The target is an Imm1 family immunity protein from Pseudonocardiaceae.

Target sequence: MSISGSVPISGHEQGGQSLTLDTVADVDQLVALLSEPTTHTATLETSRAAIDAHVQDGRGYLLYSGDEVFGYSIGDETSPAVESEVGFPAGAGLPIEQFRKALVEFVATEGRLPTSVPWRDAADLPAQP

Starting minibinder sequence: SKDEMLRIAYDIIDKEGEEYDYHLENMFIGERYVHVFLYNDDGDEKIFVIKQLRDVIIVKELN

Co-folded model of the target and the binder:
Amino acid sequence: MSISGSVPISGHEQGGQSLTLDTVADVDQLVALLSEPTTHTATLETSRAAIDAHVQDGRGYLLYSGDEVFGYSIGDETSPAVESEVGFPAGAGLPIEQFRKALVEFVATEGRLPTSVPWRDAADLPAQP
Amino acid sequence: SKDEMLRIAYDIIDKEGEEYDYHLENMFIGERYVHVFLYNDDGDEKIFVIKQLRDVIIVKELN
């Protein structure tokens, strides 16, 4: 029933943190962790799908990778692109509370596409170096 | 595939050890990702993310 994942953290004794999420409190702890400037992008996965979650400058960014949907969150049009690991396009940054609700939904549904945020198709975006 | 991502991870570990004297500190392995954490004797770190996105595997070194 739990969601597993990992997040790289610069300067961490173990390089990063292994994640196991089951409850809303676990999501709240992850959001706090992602809000730290040394924390990179978390990948959470189930047998059904994966979601990449990143926080930068008080905005949350999501990439959902499932069989039917491969998409980035659609957030504030002024949100900048993020050039970490997978990268996130400009405009993908969500208010933190909406980001949190989407992650809670992902965990509660065991990896279904969150319906609490809008999504854009990731397959049409250019590859990022 | 997970097997392909692990092969890539071990190739990175071997090359970084031979060329730059970095050693495996830790590795987190999922179905669609591998996170590789390397460390040298000076306390420098290197982090590699290997990720399966649909039909492709991406490999990124974090700063």

All structures and binding effects described here were computed, not measured.

## Step 1: E45Q and N63D

The binder's Glu45 lay against target Ser10 and hydrogen-bonded to the Gly11 backbone, while its Asn63 grazed target His40. Predicted affinity was essentially unchanged, and the starting design remained the parent. Gln45 bonded to the backbone of target Gly11 and His12, and Asp63 brushed Ser10, suggesting that position 45 did not need a negative charge.

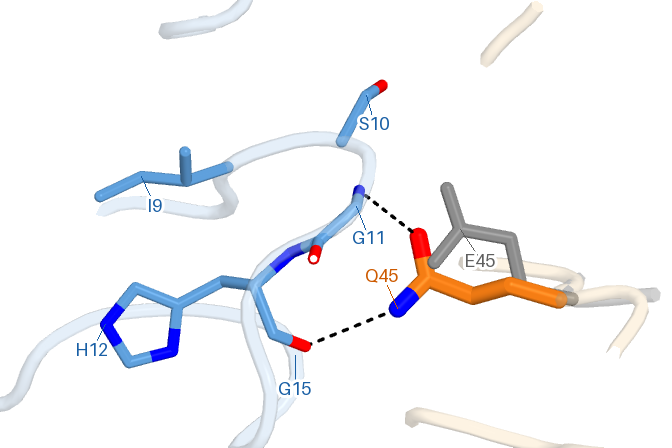
E45Q beside target Ser10, Gly11 and His12, with the old side chain gray, the new one orange and target residues blue. These views use one predicted model apiece and draw its polar contacts as dashes; some don't hold up in repeat predictions, and the text doesn't count them.

## Step 2: H35I

His35, on the binder's second strand, hydrogen-bonded to target Ser6 and packed against Ser6 and Pro8. With isoleucine there, predicted affinity fell sharply, and the change was dropped. The variant could not be placed reliably on the target, perhaps because a hydrocarbon side chain cannot bond to the serine hydroxyl.

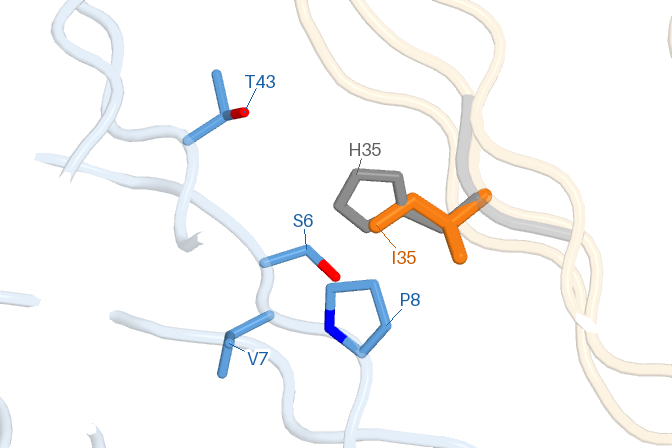
H35I overlaid on the parent's pose, near target Ser6 and Pro8.

## Step 3: F37L

On the same strand, Phe37 covered target Pro8, Gly15 and Gly16. The predicted effect of leucine was neutral, so the parent stayed. Leu37 rested on target Gln14 and Gly15. Binder Ile47 lost Pro8, but binder Asn26 and Phe28 gained contacts with Gln14, which may have compensated.

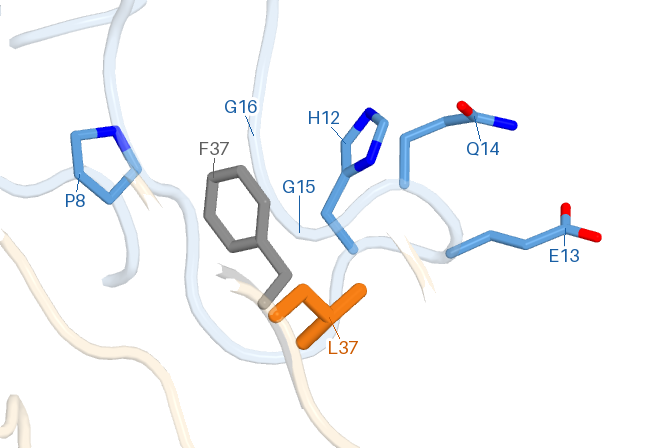
F37L with target Pro8, Gln14, Gly15 and Gly16.

## Step 4: F37M and K51D

Phe37 was changed again, together with Lys51 on the binder's third strand, which hydrogen-bonded to target Thr43, lay against Val86 and formed a salt bridge with Asp52. The pair was computed to be strongly unfavorable and was discarded. No dependable pose emerged. Placing a carboxylate near target Asp52 plausibly turned attraction into repulsion, although the methionine may also have contributed.

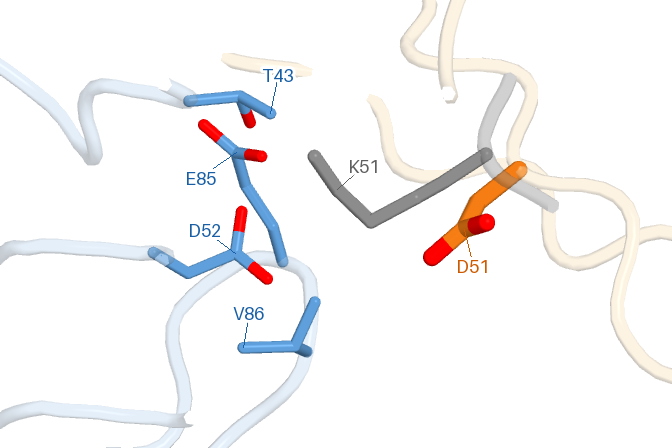
K51D overlaid on the parent's pose, near target Thr43, Asp52 and Val86.

## Step 5: F28H and E31N

Phe28, on the binder's first strand, packed against target Ser6, Gly16, Gln17 and Ser18. The loop residue Glu31 bonded through its backbone to target Glu45. Predicted affinity rose, and this variant became the parent.

His28 retained most of the packing and added hydrogen bonds to both serines, while Asn31 kept the backbone bond. A polar ring may suit this hydroxyl-rich patch, and removing a negative charge near target Glu45 may also have helped. Neither change was tested alone.

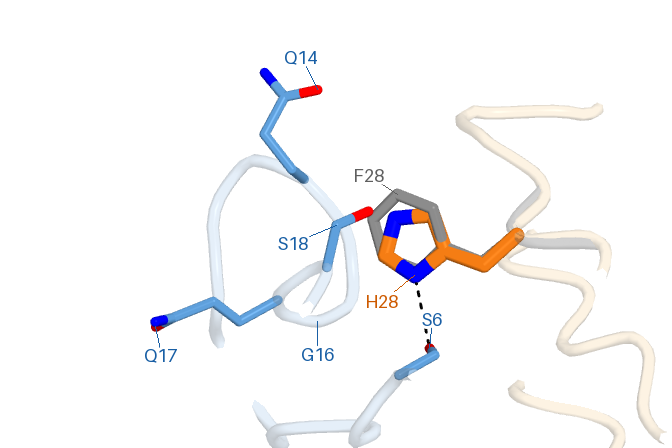
F28H with target Ser6, Gln17 and Ser18.

## Step 6: V49K and L62N

Binder Val49 touched target Glu85, and Leu62, near the binder's C terminus, contacted target Pro8, His40 and Glu85. The modelled interaction got much weaker, and neither change was kept.

Lys49 reached target Thr41 and formed a salt bridge with Glu83, but Asn62 retained only His40. Binder Tyr33 also lost target Gly5, and binder Lys51 lost its bond to Thr43. The new polar contacts apparently could not make up for these losses.

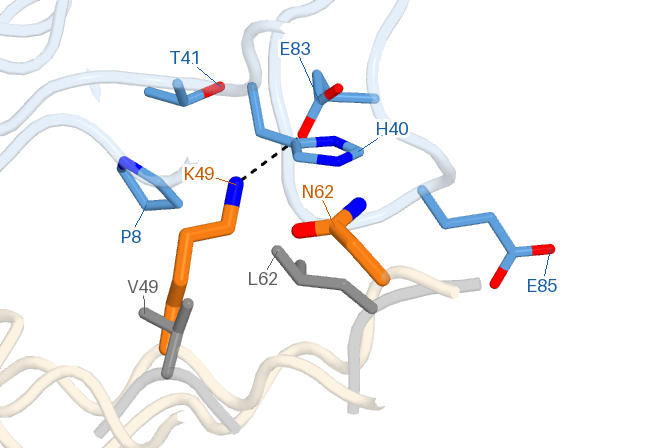
V49K and L62N with target Pro8, His40, Thr41, Glu83 and Glu85.

## Step 7: R54F and L62V

The binder's loop residue Arg54 hydrogen-bonded to the backbone of target Gly66 and leaned on Phe70. It was changed along with Leu62, the contact for target Pro8, His40 and Glu85. Predicted affinity decreased, so the parent was retained. Phe54 only skimmed target Asp67, and Val62 no longer reached Pro8. The loss of arginine's contacts is a likely cause, though the shorter valine could share responsibility.

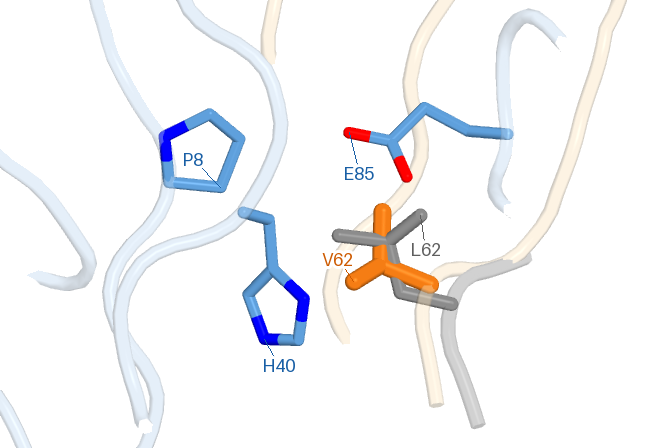
L62V with target Pro8, His40 and Glu85.

## Step 8: R32Q and L62Q

Binder Arg32 touched target Ala49, bonded to the backbones of Arg48 and Ser65, and used its own backbone to bond to target Glu45. Leu62, beside target Pro8, His40 and Glu85, was changed too. Predicted affinity held steady, and the pair was not adopted.

Gln32 kept the bond to target Glu45 and settled against Ala50. Gln62 lost Pro8 but hydrogen-bonded to His40 and the Glu85 backbone while packing on both. Leucine was therefore replaceable, possibly because glutamine was long enough to make these bonds.

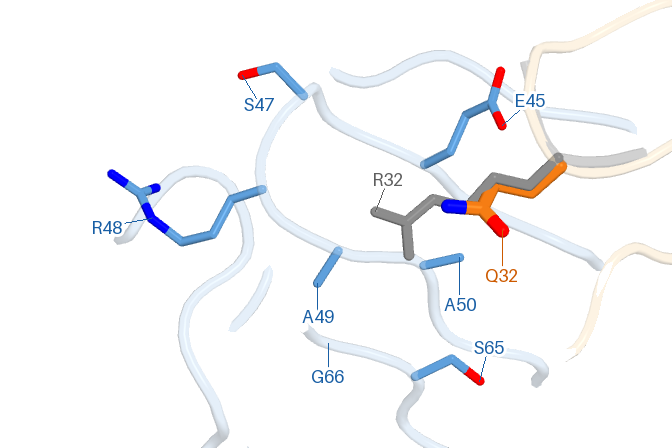
R32Q with target Glu45, Arg48, Ala49, Ala50 and Ser65.

## Step 9: Y33H and F37W

Binder Tyr33 packed against target Gly5, Ser6, Thr43 and Glu45 and bonded to the Gly5 backbone, while Phe37 covered target Pro8, Gly15 and Gly16. The predicted effect was strongly negative, and both changes were set aside.

His33 bonded to target Ser6 and Glu45 but lost Gly5, and binder His28 gave up its own bond to Ser6. Trp37 preserved the old packing and added a bond to the Gly15 backbone. Disturbance around Ser6 may have mattered, but the contacts did not clearly explain so large a drop.

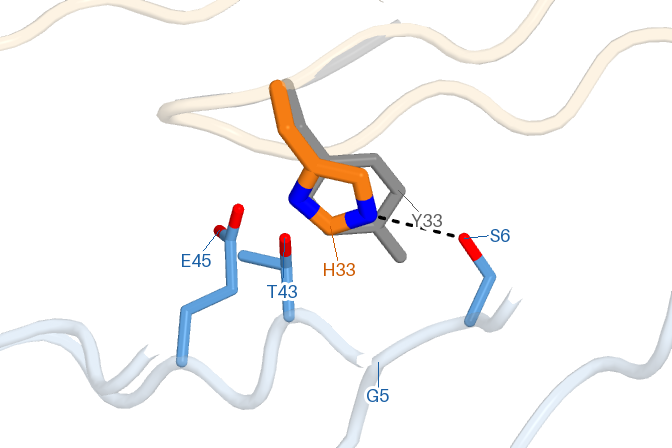
Y33H with target Gly5, Ser6, Thr43 and Glu45.

## Step 10: E25R

Glu25, on the binder's first strand, rested against target Gln14. With arginine in its place, predicted affinity increased, and the variant became the new parent.

Arg25 kept that contact and added a hydrogen bond to the backbone of target His12. Its long side chain can donate bonds that glutamate cannot, and its positive charge probably suited a loop containing target Glu13. Binder Tyr33 lost its bond to target Gly5, which thus appeared dispensable.

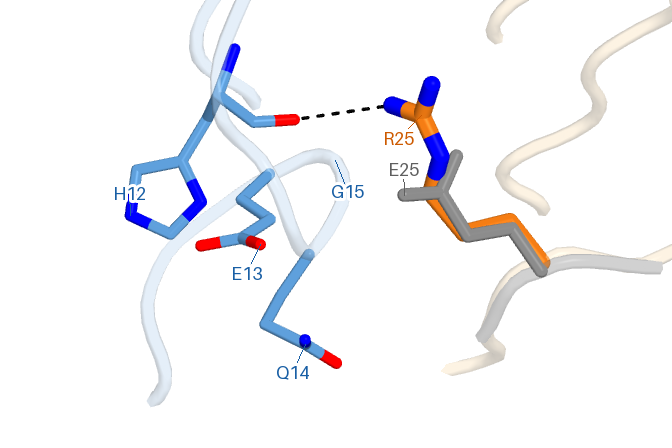
E25R with target His12, Glu13 and Gln14.

## Step 11: H35D

Binder His35, which bonded to target Ser6 and packed on Ser6 and Pro8, was now replaced by aspartate. The modelled interaction was about as strong as before, and histidine was kept. Asp35 lost the packing but preserved the hydrogen bond. Taken with the isoleucine result, this suggested that a polar partner for Ser6 mattered more than bulk.

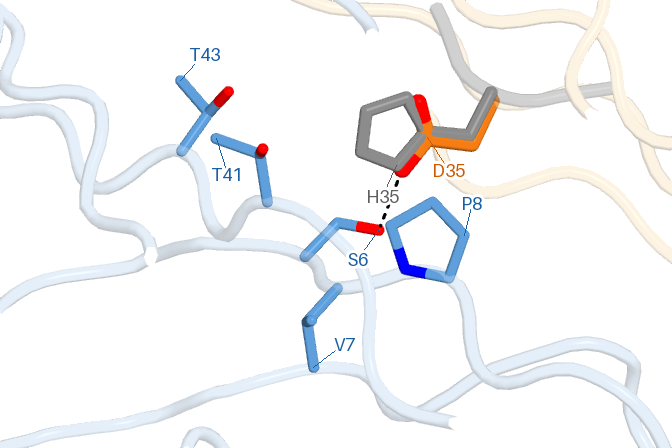
H35D with target Ser6 and Pro8.

## Step 12: Y22F

Tyr22 sat in a binder loop with no persistent target contact. Removing its hydroxyl left predicted affinity about the same, and the parent stood. Phe22 likewise stayed clear of the target.

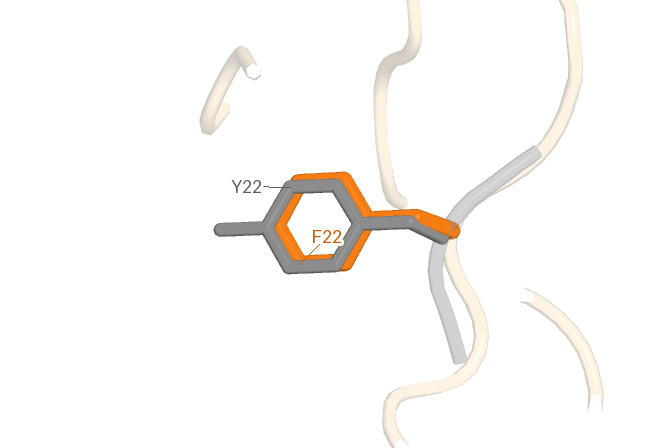
Y22F, with no target residue close enough to be drawn.

## Step 13: E61Q

Glu61, on the binder's fourth strand, had no lasting contact with the target. The change was computed to be neutral and was not carried forward. Gln61 found no partner either, and a new bond from binder Arg32 to the backbone of target Arg48 brought no evident benefit.

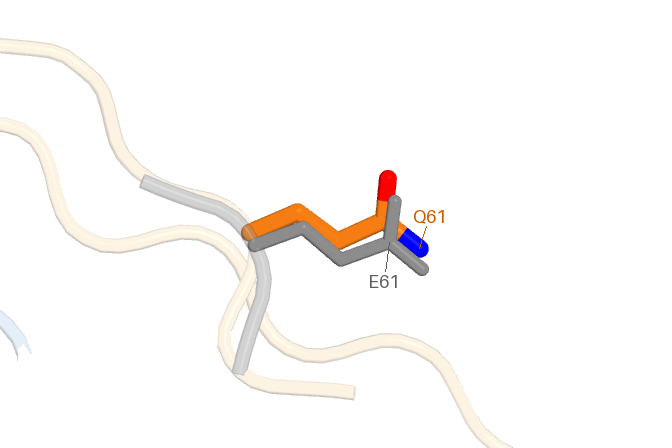
E61Q, too far from the target for any of its residues to be drawn.

## Step 14: G17K and D44E

Neither Gly17 in the binder's helix nor Asp44 on its third strand touched the target consistently. Predicted affinity barely moved, leaving the parent in place. Both replacements also remained off the interface, which probably explained their lack of effect.

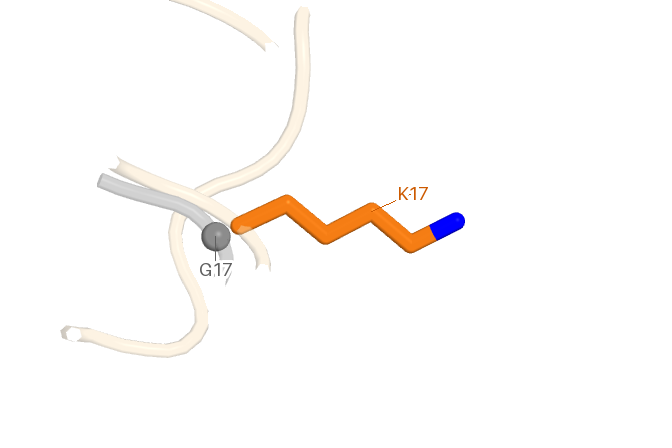
G17K, with no target residue near enough to be shown.

## Step 15: L53Y

Leu53, on the binder's third strand, packed against target Phe70. Tyrosine had no appreciable predicted effect and was not retained. Tyr53 extended the packing to target Leu63 and Ser65 and hydrogen-bonded to Asp52. Binder Lys51 lost its packing against that aspartate, so one contact may have been traded for another.

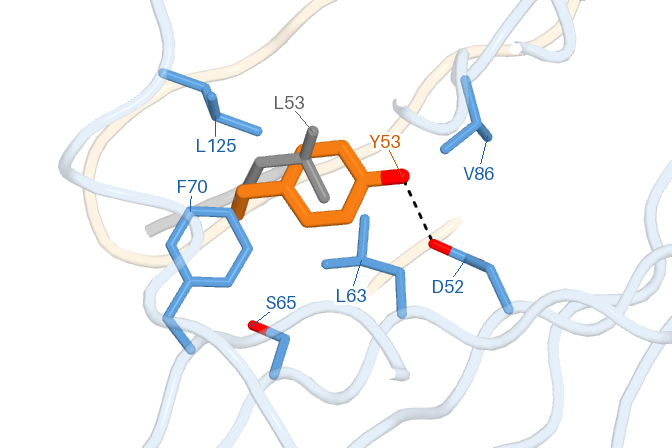
L53Y with target Asp52, Leu63, Ser65 and Phe70.

## Step 16: Y33R and E45R

Binder Tyr33 lay across target Gly5, Ser6, Thr43 and Glu45, while the binder's own Glu45 contacted target Ser10 and Gly11. Predicted affinity fell steeply, and the pair was rejected. The bound arrangement was too uncertain to assign contacts. Losing the tyrosine ring may have been costly, as in step 9, but Tyr33 was never changed alone.

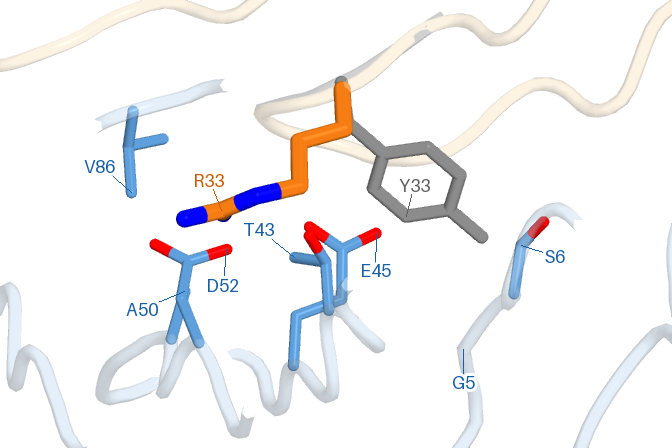
Y33R overlaid on the parent's pose, near target Gly5, Ser6, Thr43 and Glu45.

## What the predictions favored

The best design was the parent from step 10, carrying E25R, F28H and E31N. It had a confidently modelled interface and higher predicted affinity than the starting design.

Final sequence: SKDEMLRIAYDIIDKEGEEYDYHLRNMHIGNRYVHVFLYNDDGDEKIFVIKQLRDVIIVKELN

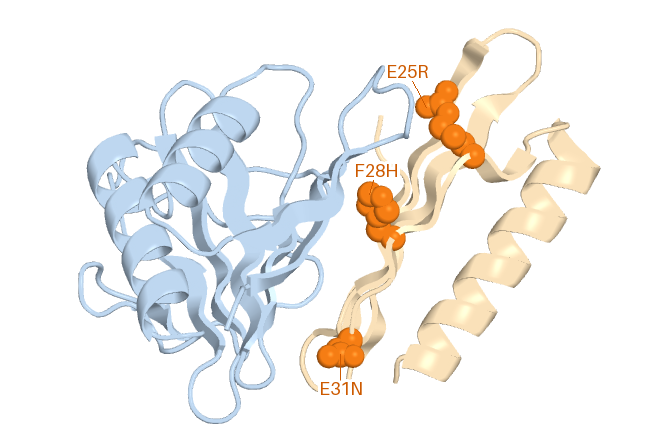
The final complex, with the target pale blue, the binder pale orange and the side chains that differ from the start as orange spheres.

The predictions favored hydrogen-bonding side chains along the target's Ser6 to Ser18 stretch: arginine at binder position 25 for the His12 backbone, histidine or aspartate at 35 for Ser6, and histidine at 28 for Ser6 and Ser18, tested only together with Asn31. Binder position 37 accepted phenylalanine or leucine, and 45 accepted glutamate or glutamine.

Elsewhere, the evidence came mostly from paired changes. It favored keeping binder Tyr33 over target Thr43 and Glu45, Val49 against Glu85, a positive Lys51 beside Asp52, and Arg54 by Gly66 and Phe70. Leucine or glutamine served at binder position 62, and leucine or tyrosine at 53.

The predictions argued against a nonpolar residue at binder position 35 and, less directly, against an acid at 51 or a shorter side chain at 62. Changes away from the interface offered no predicted gain, and extra contacts did not reliably help when existing ones were lost.